Q: The target is a bacterial tail assembly chaperone, with this sequence: MYIHLDTKEYPVTEVDIRERHPNTMFGMPFIPTEHYVPVEPSETPTYDAHTQKPIEIEPIEIEGVWRQQWAVVPLTAEELAELQRQREAEAAALVPKSCTRRQGRLALLAYGLLDDAESAIVAITDAAAKREAQIEYEADTWERSNPFLASLWTQLGGTPQSLDEAFALAVTL

The starting minibinder is: QSAPSDEQRARIVDRLVRELAKQPPTSETYITAWEEAVAQIRRENPGFTEEEAEELAIELVREARRRLRAAQ

Backbone model:
Amino acid sequence: MYIHLDTKEYPVTEVDIRERHPNTMFGMPFIPTEHYVPVEPSETPTYDAHTQKPIEIEPIEIEGVWRQQWAVVPLTAEELAELQRQREAEAAALVPKSCTRRQGRLALLAYGLLDDAESAIVAITDAAAKREAQIEYEADTWERSNPFLASLWTQLGGTPQSLDEAFALAVTL
Amino acid sequence: QSAPSDEQRARIVDRLVRELAKQPPTSETYITAWEEAVAQIRRENPGFTEEEAEELAIELVREARRRLRAAQ
């Protein structure tokens, strides 16, 4: 990377310089004109990746050498939200896609919700809805994506995140 | 294989109620209680398969939880 000494334009690449001076023959190694000087790279500073990011700021000249400079700045609200979405997607990819009915019932037991879950099904008043719930609850395999299981879990006071945790527990049982 | 008697089941439930009455049970507490119930059922009923003992233990732990809720 180069800085233009007259304008203080930075960064300027070798490609940029060649494009601006198409009729100039640059040697090997590439040595730009007096207008451009190399900027020495510097290490990225330490920062908390959960809340901060490094940004490059104006290089400074020290003892005839131009050096790359960094600042650490807070993430914006939009960046924090995107980082959170990425973490949630990574965690979701690690969640088991299914468990057995036995494992699911053991997880409900461990949360103290097994009796509440089965009582909620018994309490359904619409006969067709109740039968459908019984079919899903009695299935040999419980899928994390099953909307009945998600709805039942929400009715029991759960969240999508705690359902993920419940499936992670269930597969160890 | 024979089912445990009503008396045997009641003893296991009474023990589970005492164990789970300790403040406050976690998911680990429930899993430990279930494992101990499985072991007790299998010791006292050697004709039970592990699966049969596991299913019975689920029912006994949920009965113990119902009793704890009724006492609160």

A: All the structures and binding outcomes discussed here are computed predictions, and none has been measured.

Q: What does I58Q do in the first trial?

A: It is expected to reduce affinity sharply. Ile58, on the binder's third helix, rests against the target's Leu106 and Leu109, and with glutamine there is no reliable model of the complex. A polar amide is probably a poor partner for those leucines.

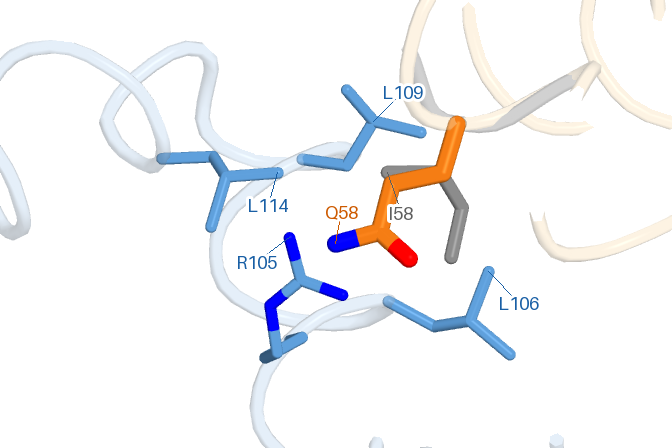
I58Q is overlaid on the earlier pose, with the old side chain gray, the new one orange, and target residues including Leu106 and Leu109 blue. Here and below, any dashes link polar atoms that lie close in one sampled model; the discussion ignores those that don't recur across predictions.

Q: How does I31Q/E54R compare with the starting design?

A: A large reduction in affinity is expected, and the binder cannot be placed with confidence. Its Ile31, on helix 2, normally touches target Ala110 and Leu173, while Glu54, on helix 3, forms a salt bridge with target Arg102. Either lost hydrophobic contact or charge repulsion could be responsible.

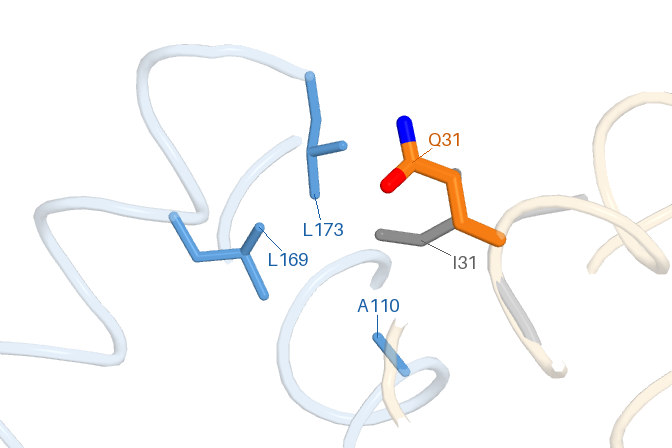
I31Q is superimposed on the earlier pose beside target Ala110, Leu169 and Leu173.

Q: What about S27P, on helix 2?

A: This mutation is expected to enhance affinity greatly, and the variant becomes the incumbent, the design that subsequent mutations build on. Binder Ser27 touches target Ala110, and proline keeps that contact while also reaching Tyr111. Its compact, nonpolar ring seems to suit this patch, and may also steady the binder's backbone.

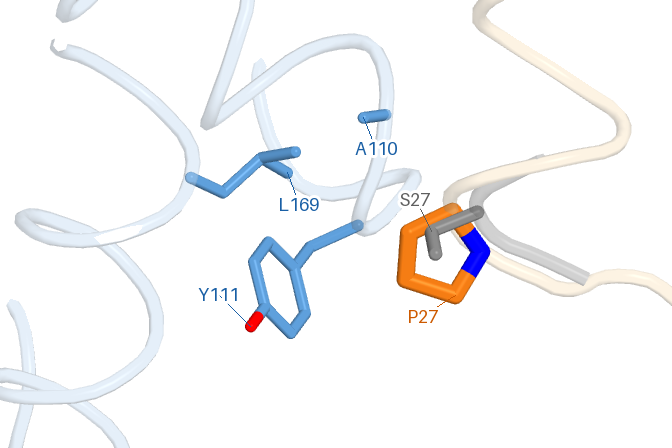
S27P is shown with target Ala110, Tyr111 and Leu169.

Q: What happens with P27F/I31W?

A: Predicted affinity falls far below the incumbent's, and no dependable pose emerges. Both original binder residues lie against target Ala110, so two bulky aromatic replacements may crowd that surface. The trial cannot separate their effects.

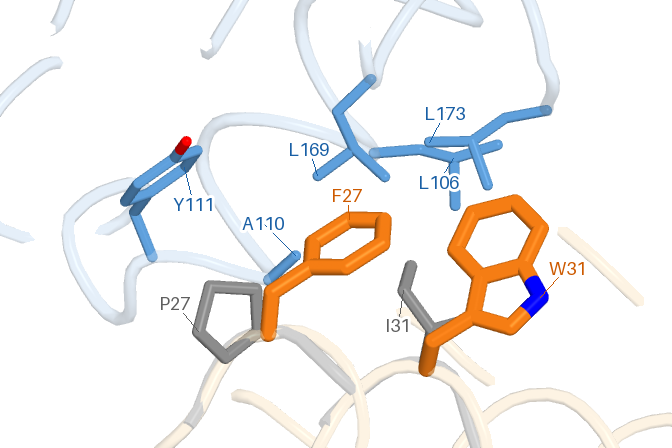
P27F/I31W is laid onto the earlier pose near target Leu106, Ala110, Tyr111 and Leu173.

Q: And R62Q/R65Q, on helix 3?

A: The pair is expected to enhance affinity, and it joins Pro27 in the incumbent. Binder Arg62 forms salt bridges with target Asp115 and Glu118, but also sits near the positive Arg105. Gln62 stays against target Leu114 and hydrogen-bonds to Asp115. At binder position 65, the hydrogen bond to the target backbone moves from Gly112 to Leu109. Relief of repulsion may outweigh the lost salt bridges, though neither mutation can be credited alone.

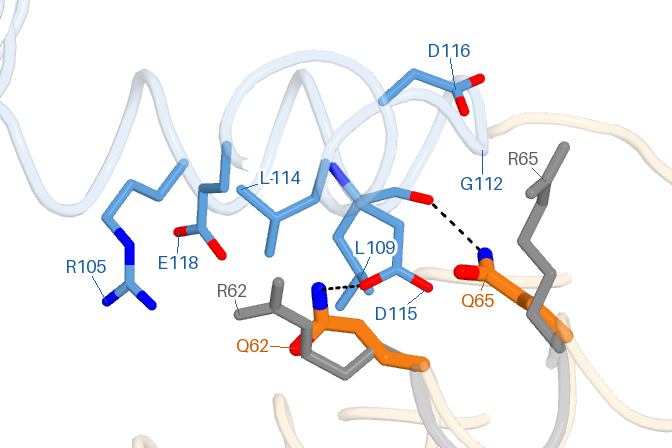
R62Q/R65Q appears with target Arg105, Leu109, Gly112, Leu114, Asp115 and Glu118.

Q: How does P27E/E55K fare?

A: It is expected to reduce affinity severely, leaving the binding arrangement uncertain. Glutamate brings a charge to where proline meets target Ala110 and Tyr111. On helix 3, lysine replaces binder Glu55, the salt-bridge partner of target Arg105. Either change might contribute.

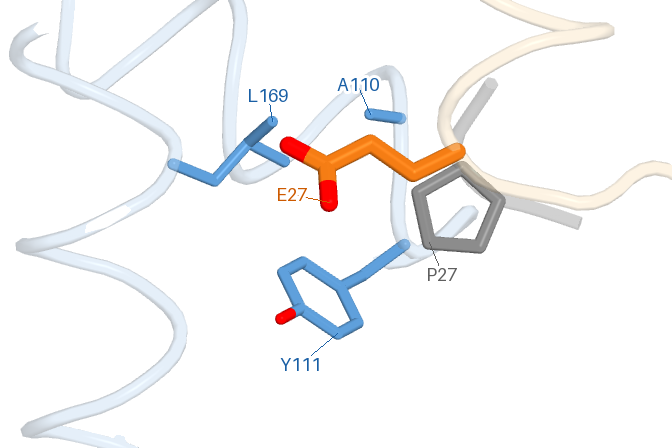
P27E is overlaid on the earlier pose with target Ala110, Tyr111 and Leu169.

Q: What comes of I58V/Q62G?

A: Affinity is expected to stay about the same, so the incumbent stands. Binder Val58 keeps target Leu109 but loses Leu106, and Gly62 gives up the hydrogen bond, only grazing target Leu109 and Asp115. These sparser contacts do not explain the tolerance, although valine does preserve isoleucine's branching next to the backbone, at the beta carbon.

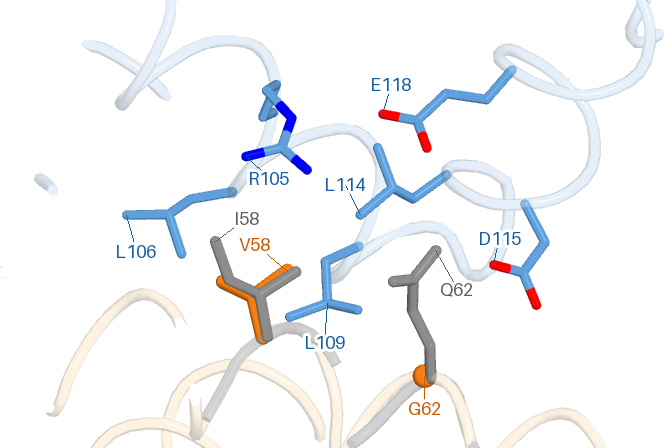
I58V/Q62G is drawn with target Leu106, Leu109, Leu114 and Asp115.

Q: What is the prediction for E54D/R69H?

A: Together they are expected to reduce affinity. The binder's shorter Asp54 still pairs with target Arg102, but farther along helix 3, His69 finds no stable partner, whereas Arg69 forms a salt bridge with target Asp116. That loss is a plausible cause, though shortening the acid may also matter.

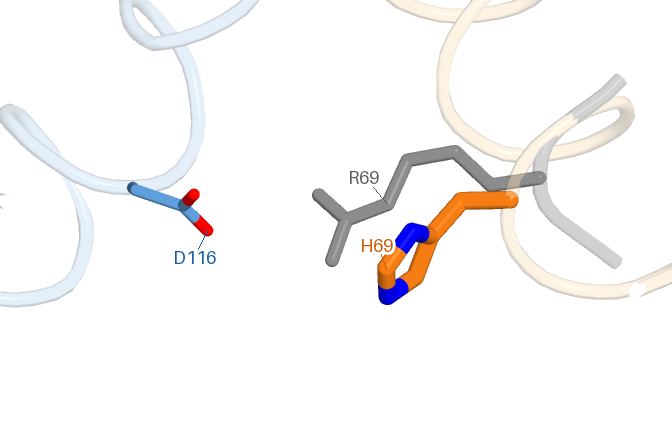
R69H is shown with target Asp116.

Q: What does I58A do?

A: Reduced affinity is expected. Alanine loses target Leu106 and only brushes Leu109. Binder Gln62 now leans on Leu109, but apparently cannot make up for the missing hydrophobic bulk.

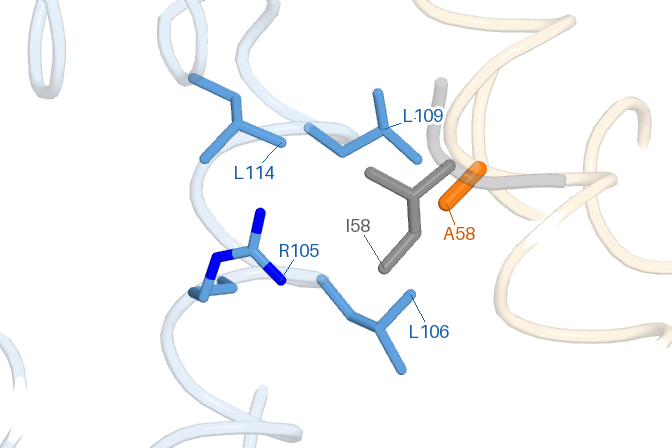
I58A appears among target Arg105, Leu106, Leu109 and Leu114.

Q: And I58L, at the same position?

A: It is expected to reduce affinity greatly. Leucine contacts target Arg105 and Leu114 in place of Leu106 and Leu109. It matches isoleucine in size and is similarly hydrophobic, but branches farther from the backbone, which suggests that shape matters here.

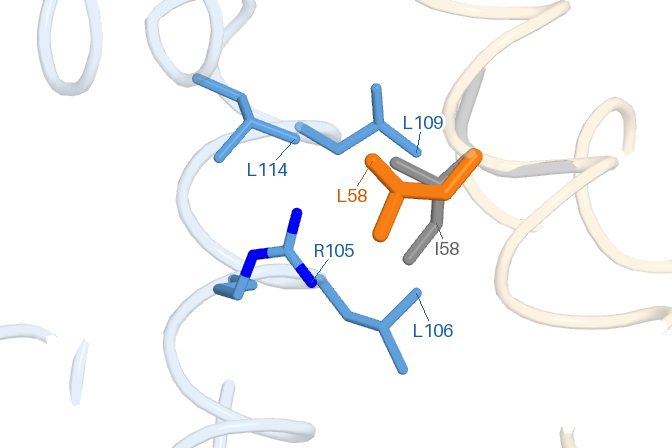
I58L is drawn with target Arg105, Leu106, Leu109 and Leu114.

Q: How about the same exchange on helix 2, I31L?

A: Predicted affinity is essentially unchanged, and the incumbent keeps Ile31. There, isoleucine touches target Leu106, Ala110 and Leu173, while leucine retains Ala110 and Leu173. Reaching Leu106 from this position therefore seems dispensable.

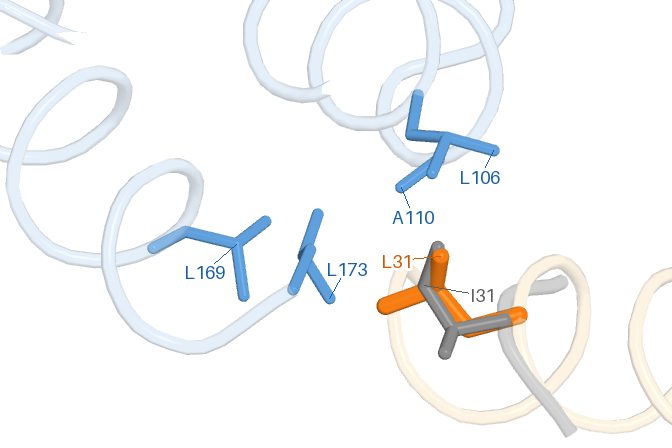
I31L is shown beside target Leu106, Ala110, Leu169 and Leu173.

Q: What follows from P27W?

A: A steep reduction in affinity is expected. Tryptophan stays on target Ala110 but trades Tyr111 for Leu169. The large ring evidently can reach the target, yet may lack proline's close fit or its restraint on the backbone.

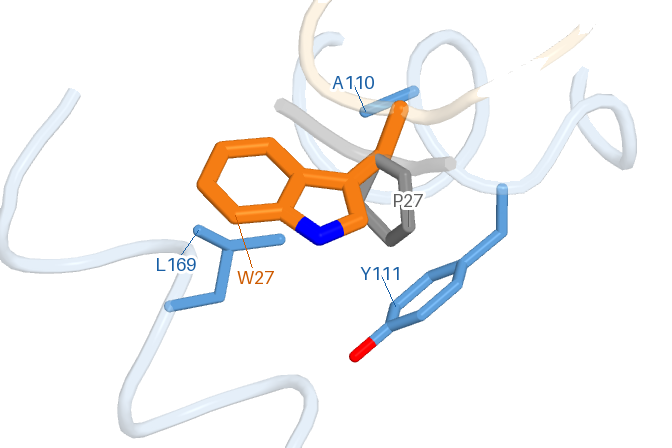
P27W appears with target Ala110, Tyr111 and Leu169.

Q: Where does Y30I/I58Y stand against the incumbent?

A: Far below it in expected affinity. On binder helix 2, Ile30 keeps tyrosine's contact with target Ala110 and adds Leu109. Binder Tyr58 spreads beyond target Leu106 and Leu109 to Arg105 and Leu114. Elsewhere, however, binder Pro27 loses Ala110, Arg69 loses its salt bridge, and the Gln62 hydrogen bond shifts to the backbone of target Asp115. Accommodating the new side chains may displace the rest of the interface.

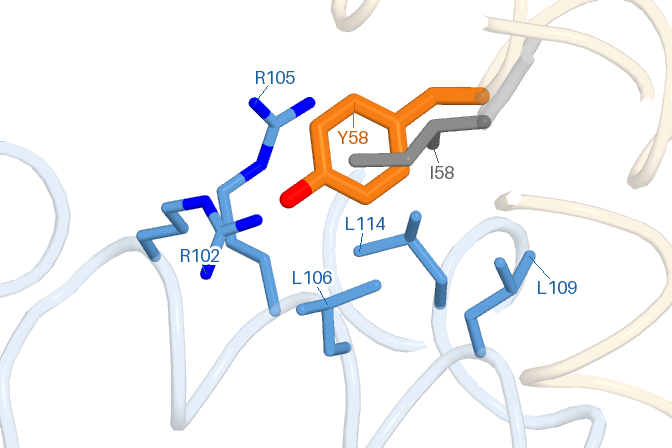
I58Y is drawn with target Arg102, Arg105, Leu106, Leu109 and Leu114.

Q: What happens when the mutations are P27F/I58L?

A: They are expected to reduce affinity markedly. Binder Phe27 retains target Ala110 and Tyr111 and adds Leu169, while binder Leu58 holds only Leu109. The binder's Tyr30 also reaches Leu109, but its Gln62 and Gln65 lose their hydrogen bonds. Since I58L alone carries a large predicted penalty, phenylalanine's share is unclear.

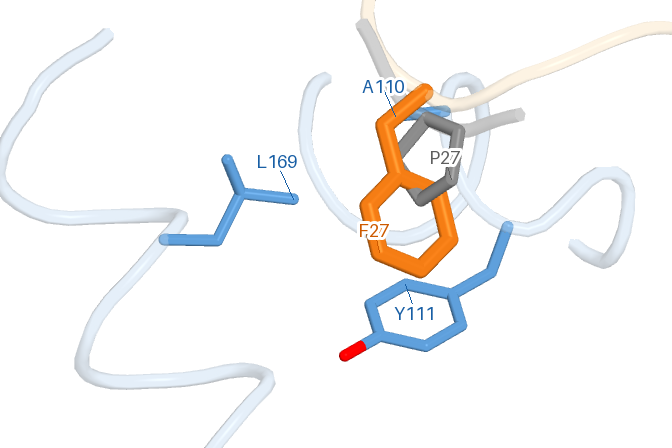
P27F is shown near target Ala110, Tyr111 and Leu169.

Q: How does I58N turn out?

A: Affinity is expected to drop sharply, with no trustworthy pose to inspect. As with glutamine, the likely difficulty is a polar amide where isoleucine covers the target's Leu106 and Leu109.

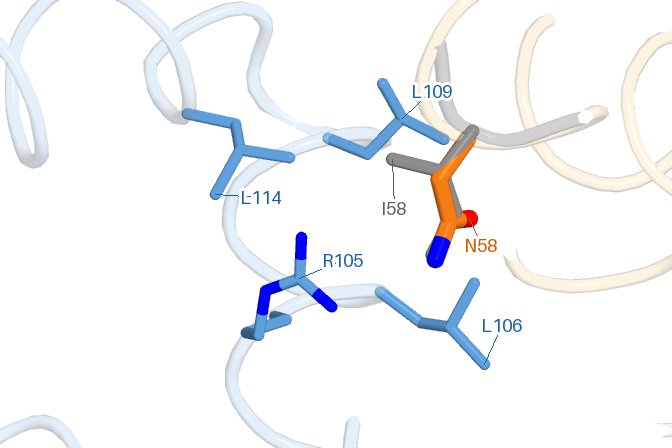
I58N is superimposed on the earlier pose with target Arg105, Leu106, Leu109 and Leu114.

Q: What about Y30L/I58E?

A: This combination is expected to reduce affinity strongly. Binder Leu30 still touches target Ala110. Binder Glu58 leaves target Leu106, lies against Leu109 and Leu114, and forms a salt bridge with Arg105, while binder Glu55 loses its own bridge to that arginine. Exchanging one ion pair for another probably does little to repay the lost hydrophobic contact, though Y30L may contribute too.

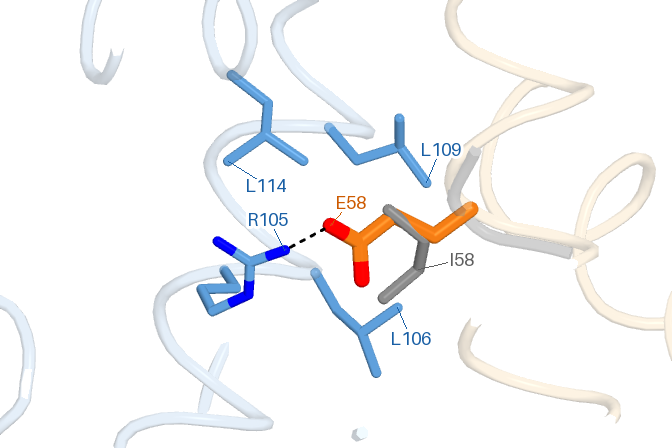
I58E appears beside target Arg105, Leu106, Leu109 and Leu114.

Q: And what does E55R do?

A: No appreciable change in affinity is expected, so the incumbent keeps Glu55. The salt bridge to target Arg105 disappears, and the new arginine makes no lasting contact. That bridge seems to add little, which hints that replacing proline is the larger problem in P27E/E55K, although lysine is not tested alone.

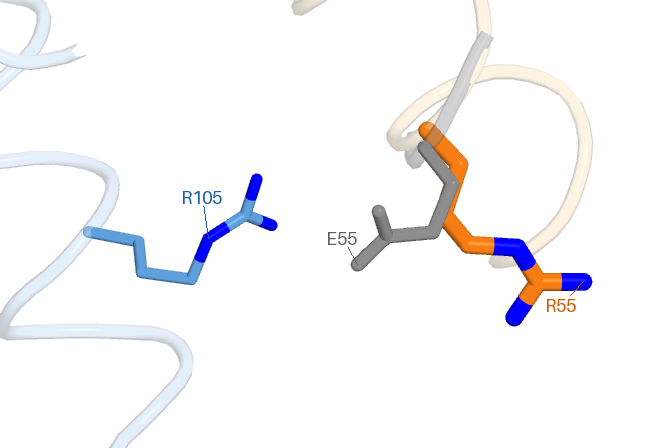
E55R is drawn with target Arg105.

Q: Which design comes out best overall?

A: The one carrying S27P/R62Q/R65Q, a combination expected to enhance affinity greatly over the starting design. Its complex is predicted with confidence, and its sequence is: QSAPSDEQRARIVDRLVRELAKQPPTPETYITAWEEAVAQIRRENPGFTEEEAEELAIELVQEAQRRLRAAQ

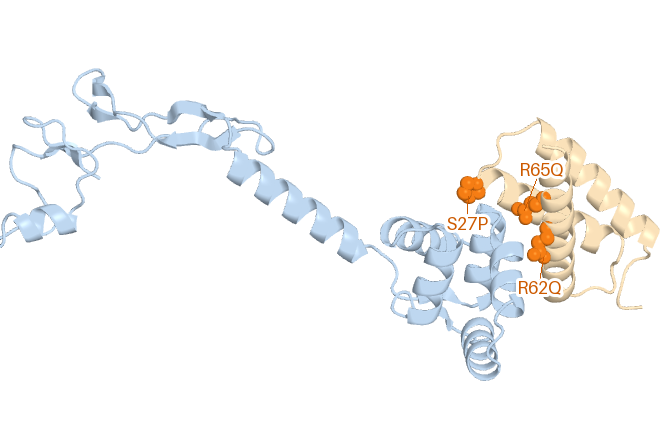
The whole final complex shows the target in pale blue and the binder in pale orange, with side chains that differ from the start as orange spheres.

Q: So what does this target want from a binder?

A: The predictions favor closely fitting hydrophobic side chains over the target's Leu106, Leu109 and Ala110. At binder position 58, they favor isoleucine, with the similarly beta-branched valine tolerated alongside Q62G. Alanine reduces predicted affinity, and leucine, glutamine and asparagine reduce it greatly, as do the pairs containing tyrosine or glutamate there.

On binder helix 2, they favor proline at 27, against target Ala110 and Tyr111, and isoleucine or leucine at 31. The binder's Tyr30, Trp34 and Val61 complete the modelled hydrophobic face, but none is varied alone.

Around that face, the models prefer the glutamine pair to the arginine pair at binder positions 62 and 65. They retain salt bridges from binder Glu54, Arg66 and Arg69 to target Arg102, Asp115 and Asp116, respectively, though the individual worth of these is unknown, and the bridge from binder Glu55 looks optional. The main things they argue against are polar or differently branched side chains at 58 and bulky aromatics at 27, even when the replacement reaches new parts of the target.